The target was a nucleoside diphosphate kinase regulator from Inquilinus.

Target sequence: MSRSSLPKRPEIHVTAGDFDRLAALADAAADAFPAIADFLADELERAQIIDAAAAKGVVQMHSTVSYRDAETGDEHTVTLVYPEEADIEAGRLSVLTPVGVALIGLRRGQTITWVTPSGKPRNLTVTKIERAQAAA

Starting nanobody, numbered sequentially along the chain: QVQLVESGGGLVQPGGSLRLSCAASGFTFSSYVMNWYRQVPGQGLEWVTSIDIDGNTKYADSVKGRFTVSRDNPKSTVSLQMNSLKPEDTGVYYCMAEEDGPYGRPHWGQGTQVTVSS

The predicted pose of the binder on its target:
């Protein structure tokens, strides 16, 4: 009976530079996109700040990440970017999206709960992280 | 081809009412969260209200109690009843559809002008 999943919120790790820029983004988005801005702010509040040297193997801004949807078993690969750089058809996913916020700061093998626009919880698991690309 | 077409805007006196409508086509309407946004002259884009795929609604504080959003899935329409209108409600009102999924890919209408003036 009590096998219902609780939200999965593993520790996340963010570099100081990404933390600062993401916090500014959450503040800037609060009026137009309150739900996703709140989610981003909540994730940043619990993040552990790390040095760039410690960021190896952590999803950072501009990382290319593969993840598996727990409900469908489907695997997806995206490059995590800031909103002005987004182009989902080119594989660049804005951090200001439900999955984008969920991915930041995770390591391979970690599972996190994200929420659809209508409030439905979903789980994803990071399966692969490729090092961050230089900005094009 | 996804299309959203807003209608029902116009000129109204303070305290008056308007009903906006957004007709949708080119996608499975019942699977999309529907939103209303507004662009007030000299200000940024402001979220006004949402109605999700289950019919649950949310409202910005500035419009609670005065605005009511509803959807009619068989007709692929979302509506916004705006009562007790104020001059600060003046702006271009946009319908926005987003799939209830991971990427939040929005589709926008062209907007309808609402002007609240004496």
């Amino acid at each position: 009976m009590s096998r219902s999943s609780l939200p999965k919120r593993p520790e996340i790790h963010v570099t100081a530079g990404d933390f600062d820029r993401l916090a500014a983004l959450a503040d800037a988005a609060a009026d137009a996109f309150p739900a996703i801005a709140d989610f981003l702010a909540d994730e940043l509040e619990r993040a552990q700040i790390i040095d760039a040297a410690a960021a190896k193997g952590v999803v950072q801004m501009h990382s290319t990440v593969s993840y598996r949807d727990a409900e469908t078993g489907d695997e997806h690969t995206v490059t995590l970017v800031y909103p002005e750089e987004a182009d989902i058809e080119a594989g660049r996913l804005s951090v200001l999206t439900p999955v984008g916020v969920a991915l930041i700061g995770l390591r391979r093998g970690q599972t996190i709960t994200w929420v659809t626009p209508s409030g439905k919880p979903r789980n994803l698991t990071v399966t692969k992280i490729e090092r961050a690309q230089a900005a094009a | 081809q996804v299309q959203l077409v807003e209608s029902g805007g116009g000129l109204v006196q303070p305290g008056g009412s308007l009903r906006l409508s957004c007709a949708a086509s080119g996608f499975t309407f019942s699977s999309y969260v529907m939103n209303w946004y507004r662009q007030v002259p000299g200000q940024g884009l402001e979220w006004v209200t949402s109605i999700d795929i289950d019919g649950n609604t949310k409202y910005a504080d500035s419009v609670k109690g005065r605005f009511t959003v509803s959807r009619d899935n068989p007709k692929s329409t979302v509506s916004l009843q705006m009562n007790s209108l104020k001059p600060e409600d003046t702006g271009v009102y946009y319908c926005m559809a987003e799939e209830d999924g991971p990427y939040g890919r929005p589709h926008w209408g062209q907007g309808t002008q609402v002007t609240v003036s004496s």

All structures and binding outcomes were predicted from modeled interfaces rather than measured.

The first step put isoleucine in place of the nanobody's Asp52, which lay in CDR2 against target Ser118, and methionine in place of Pro106, a CDR3 residue with no consistent target contact. Predicted binding was much weaker than for the starting design, which remained the parent. The variant could not be placed reliably, and the effects of the two mutations could not be separated.

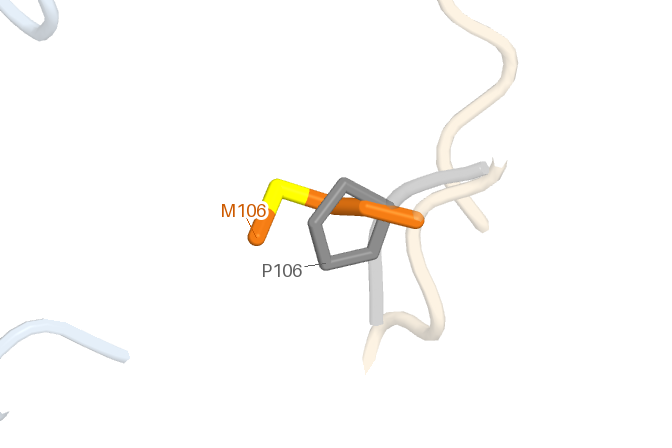
Methionine (orange) in place of Pro106 (gray), overlaid on the parent's pose, with no target residue (otherwise blue) near enough to draw. Here and below, any dashes link polar atoms that lie close in one sampled model; the text counts only contacts that most of the models share.

The second step placed two mutations in CDR3: asparagine in place of Glu99, which grazed target Pro117, and lysine in place of Pro102. The proline rested against target Val99 and Trp114 and shared a backbone hydrogen bond with that valine. Computed binding went down sharply, leaving no dependable pose. A flexible, charged lysine may have suited this nonpolar patch poorly, although it was not tested alone.

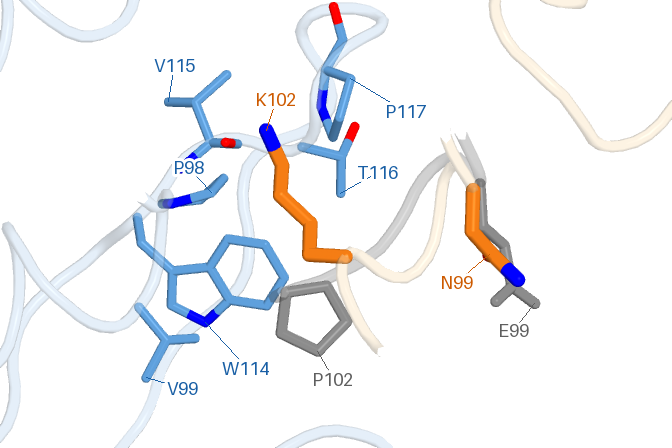
Lysine in place of Pro102 and asparagine in place of Glu99, overlaid near target Pro98, Val99 and Trp114 to Pro117.

Next came threonine in place of Val33, a CDR1 residue touching target Pro117 and Ser118, with serine in place of Asp52, which also met Ser118. The pair came out far behind in the prediction. Its contacts were uncertain, but exchanging a valine methyl for a hydroxyl could have spoiled nonpolar packing on the target proline.

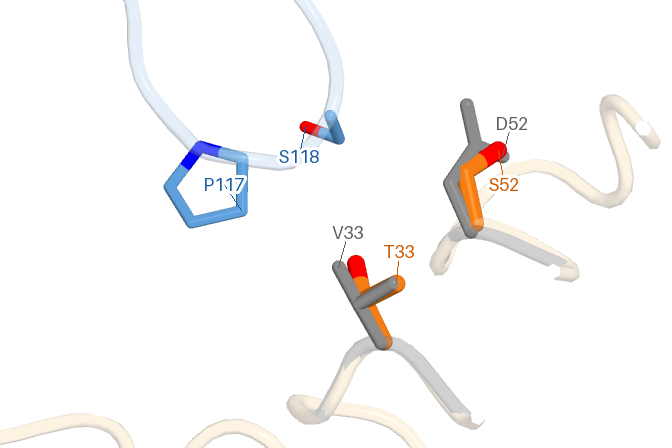
Threonine in place of Val33 and serine in place of Asp52, overlaid near target Pro117 and Ser118.

The fourth step tested isoleucine in place of Asp52 by itself, beside target Ser118. Predicted affinity decreased greatly. This mutation was therefore enough to upset the starting design, though no trustworthy pose was available to show why.

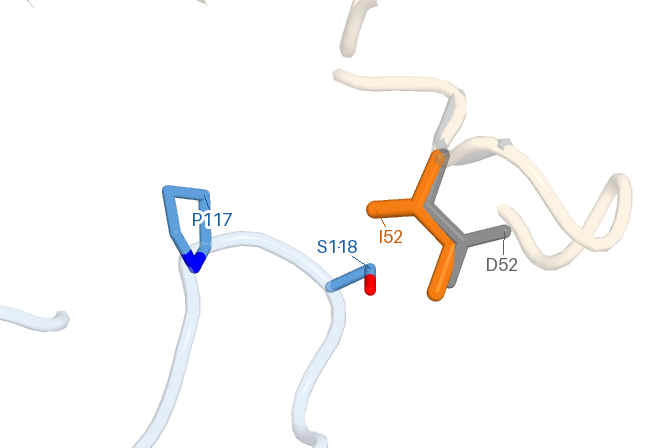
Isoleucine in place of Asp52, overlaid near target Pro117 and Ser118.

The fifth step likewise isolated methionine in place of Pro106, which had no steady partner on the target. It too was computed to be highly unfavorable, and the binding geometry was unresolved. Proline restricts the backbone, so its removal may have loosened CDR3 in this parent.

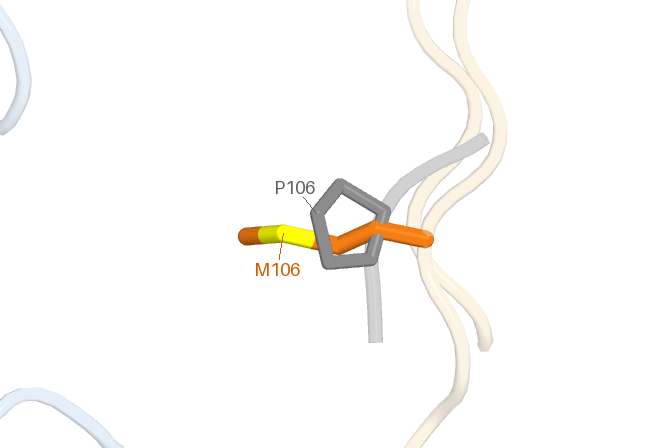
Methionine in place of Pro106 on the parent's pose, with no target residue close enough to show.

The sixth step combined aspartate in place of Glu98 with methionine in place of Arg105, both in CDR3. The glutamate touched target Pro117, while the arginine lay against target Ile88 and formed a salt bridge with target Glu89. Predicted binding was weaker, with no reliable placement. Methionine could not have kept the salt bridge, but shortening the acidic side chain may also have contributed.

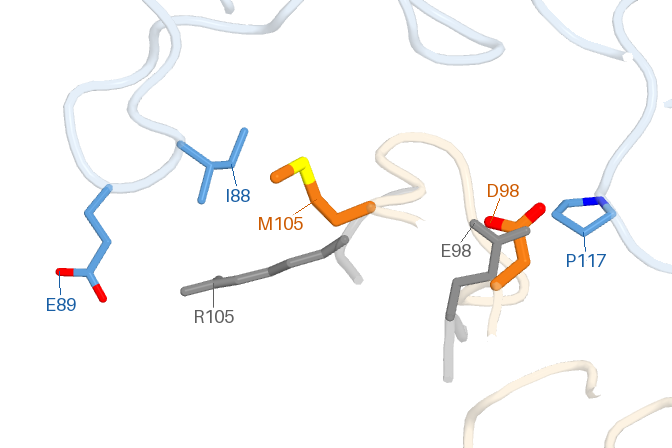
Methionine in place of Arg105 and aspartate in place of Glu98, with target Ile88, Glu89 and Pro117.

Histidine in place of Asp100 followed. This CDR3 aspartate hydrogen-bonded to target Thr116 and to both the side chain and backbone of target Ser118. Computed binding dropped steeply, and no new contacts could be assigned. The bulkier ring probably could not reproduce the way a compact carboxylate accepts hydrogen bonds from neighboring donors.

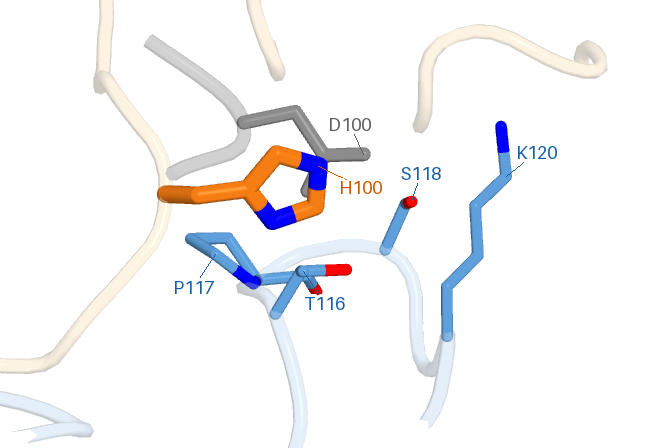
Histidine in place of Asp100, overlaid near target Thr116, Pro117, Ser118 and Lys120.

The eighth step put glycine in place of Asp100, the partner of target Thr116 and Ser118. The variant fell far behind the parent in the prediction and had no convincing pose. Because glycine adds no bulk, the result suggested that the aspartate's own interactions mattered.

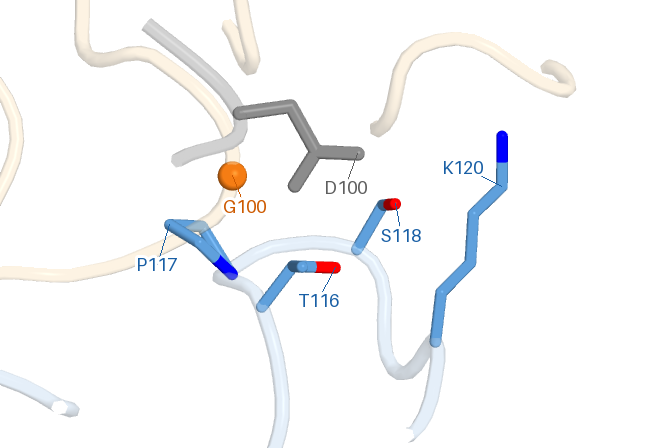
Glycine in place of Asp100, overlaid near target Thr116, Pro117, Ser118 and Lys120.

The ninth step paired isoleucine in place of Asp52, next to target Ser118, with valine in place of Glu98, next to target Pro117. Predicted affinity increased, and the double mutant became the parent. Each new residue kept its predecessor's contact. Binder Ile53 now also reached target Ser118, while binder Asp54 lost a salt bridge to target Lys120. Since Ile52 alone had been very unfavorable, Val98 made the difference in this pairing, plausibly because a small nonpolar side chain suited the target's proline ring better than a carboxylate did.

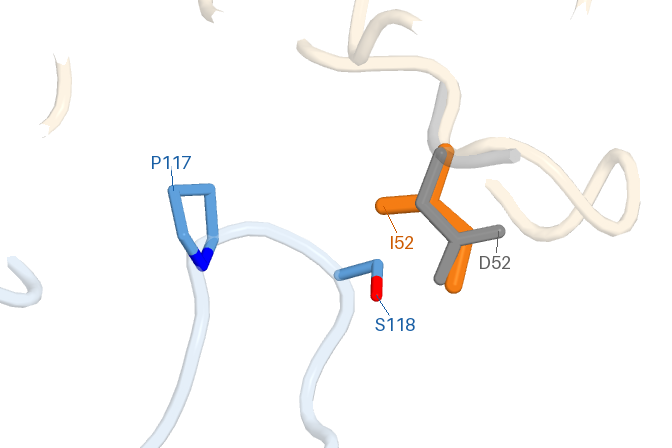
Isoleucine in place of Asp52, with target Pro117 and Ser118.

On this parent, asparagine was put in place of Asp100, which still hydrogen-bonded to target Thr116 and Ser118. Predicted binding was far weaker, and the complex could not be modeled with confidence. Asparagine is nearly the same size as aspartate, so the loss pointed to a need for the charge or for both acceptor oxygens.

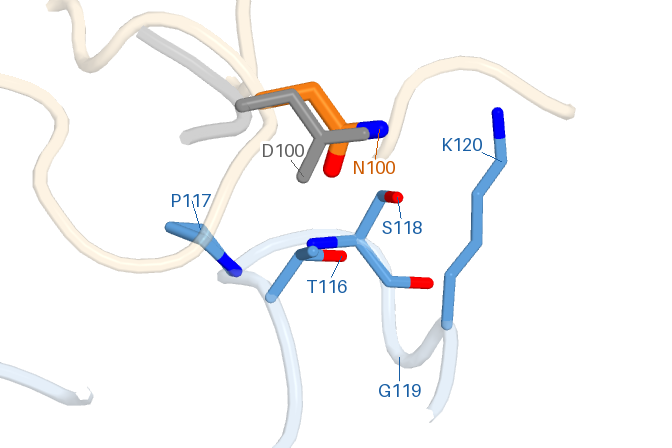
Asparagine in place of Asp100, overlaid near target Thr116 to Lys120.

The eleventh step presented the same target residues with leucine in place of Asp100. The mutation was computed to be strongly unfavorable and gave no settled pose. Leucine branches like aspartate, but its side chain cannot form hydrogen bonds, which presumably left the target's donors unsatisfied.

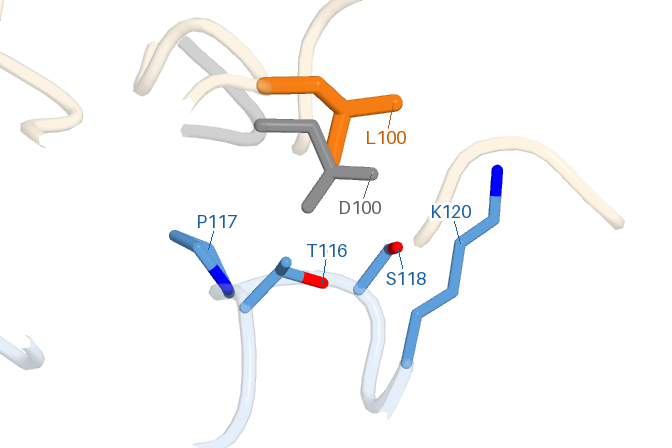
Leucine in place of Asp100, overlaid near target Thr116, Pro117, Ser118 and Lys120.

The twelfth step introduced threonine in place of both Pro102 and Gly104 in CDR3. The proline contacted target Val99 and Trp114, whereas the glycine only brushed target Pro98. Predicted affinity decreased by a wide margin, and the new contacts were unclear. Losing the proline ring or adding β-branched residues may have distorted the loop, but neither mutation could be singled out.

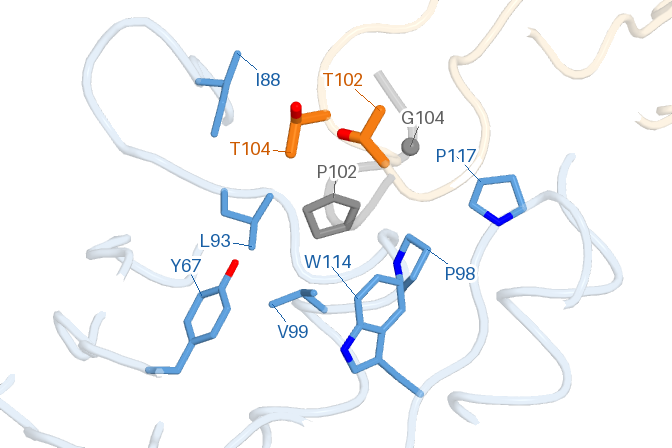
Threonine in place of Pro102 and Gly104, overlaid near target residues including Pro98, Val99 and Trp114.

Methionine in place of Pro106, still without a steady target contact, was then tried on the parent carrying Ile52 and Val98. It came out ahead in the prediction and was carried forward. Met106 settled against target Phe33, while binder Tyr103 lost its hydrogen bond to target Tyr67. Methionine's flexible, sulfur-containing side chain suits aromatic rings, which may explain the gain. The same mutation had been very unfavorable in the starting design, so its benefit apparently depended on one or both of the mutations already adopted.

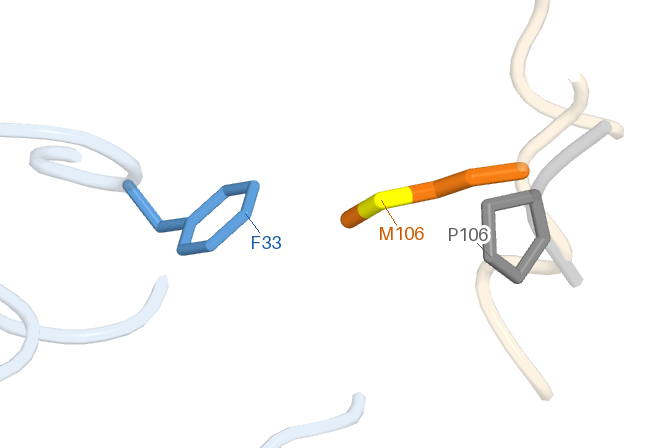
Methionine in place of Pro106, with target Phe33.

The fourteenth step repeated asparagine in place of Asp100, opposite target Thr116 and Ser118, now with Met106 present. Computed binding again went down heavily, with no credible pose. The added nonpolar contact evidently did not make the carboxylate dispensable.

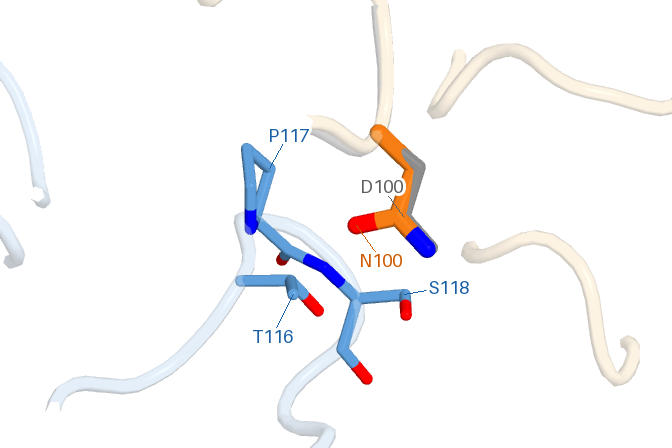
Asparagine in place of Asp100, overlaid near target Thr116, Pro117 and Ser118.

The fifteenth step put tyrosine in place of Gly104, which made only glancing contact with target Pro98. Predicted binding was much stronger, and this variant became the parent. Tyr104 lay against target Phe33, Ile36, Thr97, Pro98 and Pro117. Binder Tyr103 gained a hydrogen bond to target His76 and left target Leu93, while binder Pro102 lost both its packing and its backbone hydrogen bond with target Val99. The new ring probably filled a largely nonpolar hollow that glycine had left empty, outweighing those losses.

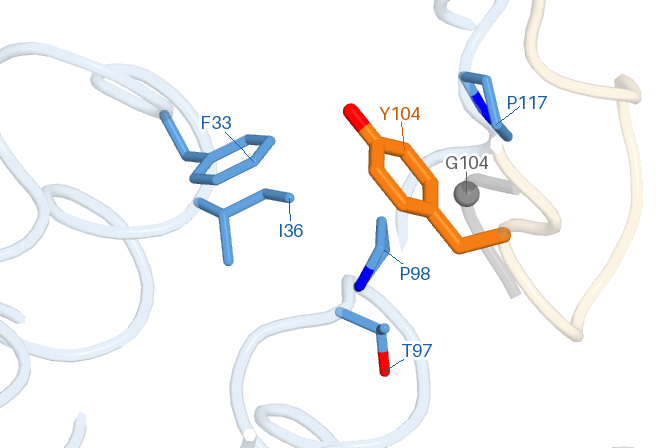
Tyrosine in place of Gly104, with target Phe33, Ile36, Thr97, Pro98 and Pro117.

The sixteenth step put alanine in place of Ile52, which touched target Ser118. Predicted affinity was essentially unchanged, and the parent was retained. Ala52 still met the serine, binder Tyr103 gained contact with target Val78, and binder Tyr104 lost contact with target Phe33. Isoleucine's extra bulk thus seemed to add little in this background.

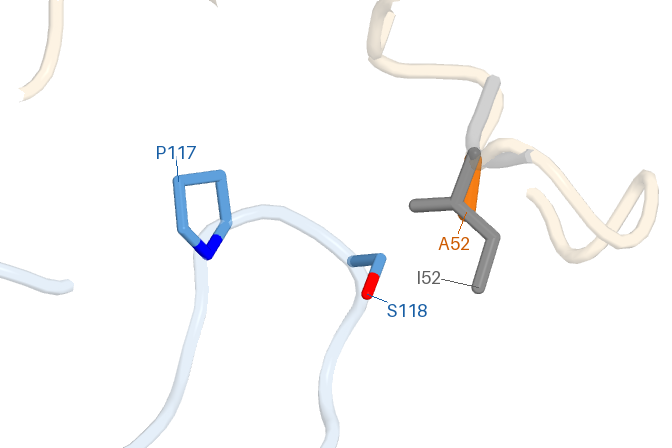
Alanine in place of Ile52, with target Pro117 and Ser118.

The best design came from the fifteenth step. It carried Ile52, Val98, Tyr104 and Met106, and its predicted binding was far stronger than that of the starting nanobody.

Final sequence: QVQLVESGGGLVQPGGSLRLSCAASGFTFSSYVMNWYRQVPGQGLEWVTSIIIDGNTKYADSVKGRFTVSRDNPKSTVSLQMNSLKPEDTGVYYCMAVEDGPYYRMHWGQGTQVTVSS

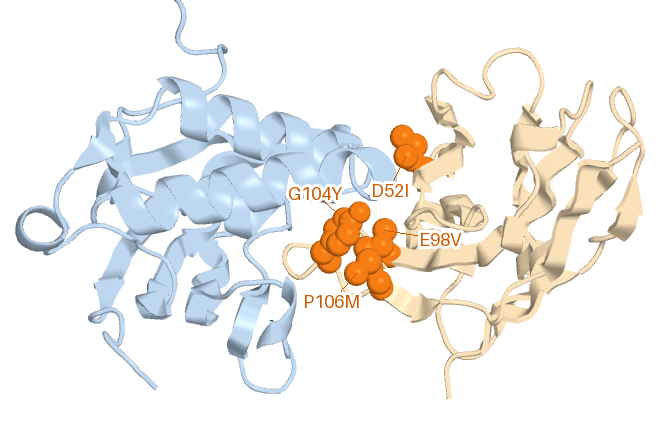
The final complex, with the target pale blue, the binder pale orange and side chains that differ from the start as orange spheres.

Overall, the predictions favored a binder that held the target's Thr116 to Ser118 segment with a precise polar anchor and nearby nonpolar packing. The anchor was binder Asp100, for which histidine, glycine, leucine and even asparagine were poor substitutes. Around it, binder Val33 and Val98 supplied small nonpolar side chains against target Pro117, and binder Ile52 and Ile53 met target Ser118, with alanine serving about equally well at position 52 in the final background.

The predictions also favored an aromatic ring at binder position 104, reaching target Phe33, Ile36 and Pro98, and methionine at 106 once Ile52 and Val98 were present. The rest of the CDR3 interface came from Pro102 on target Trp114, Tyr103 on target His76 and Ile88, and the positively charged Arg105 on target Ile88 and Glu89. Framework residues Tyr37 and Trp47, which were never varied, contacted the target helix at Asp31, Ala32 and Pro34.

The clearest thing to avoid was replacing binder Asp100. Replacing binder Val33, Pro102 or Arg105 also looked risky, although each was changed only alongside another mutation. Outcomes did not always transfer between parents, since two mutations computed to be very unfavorable on their own ended up in the best design.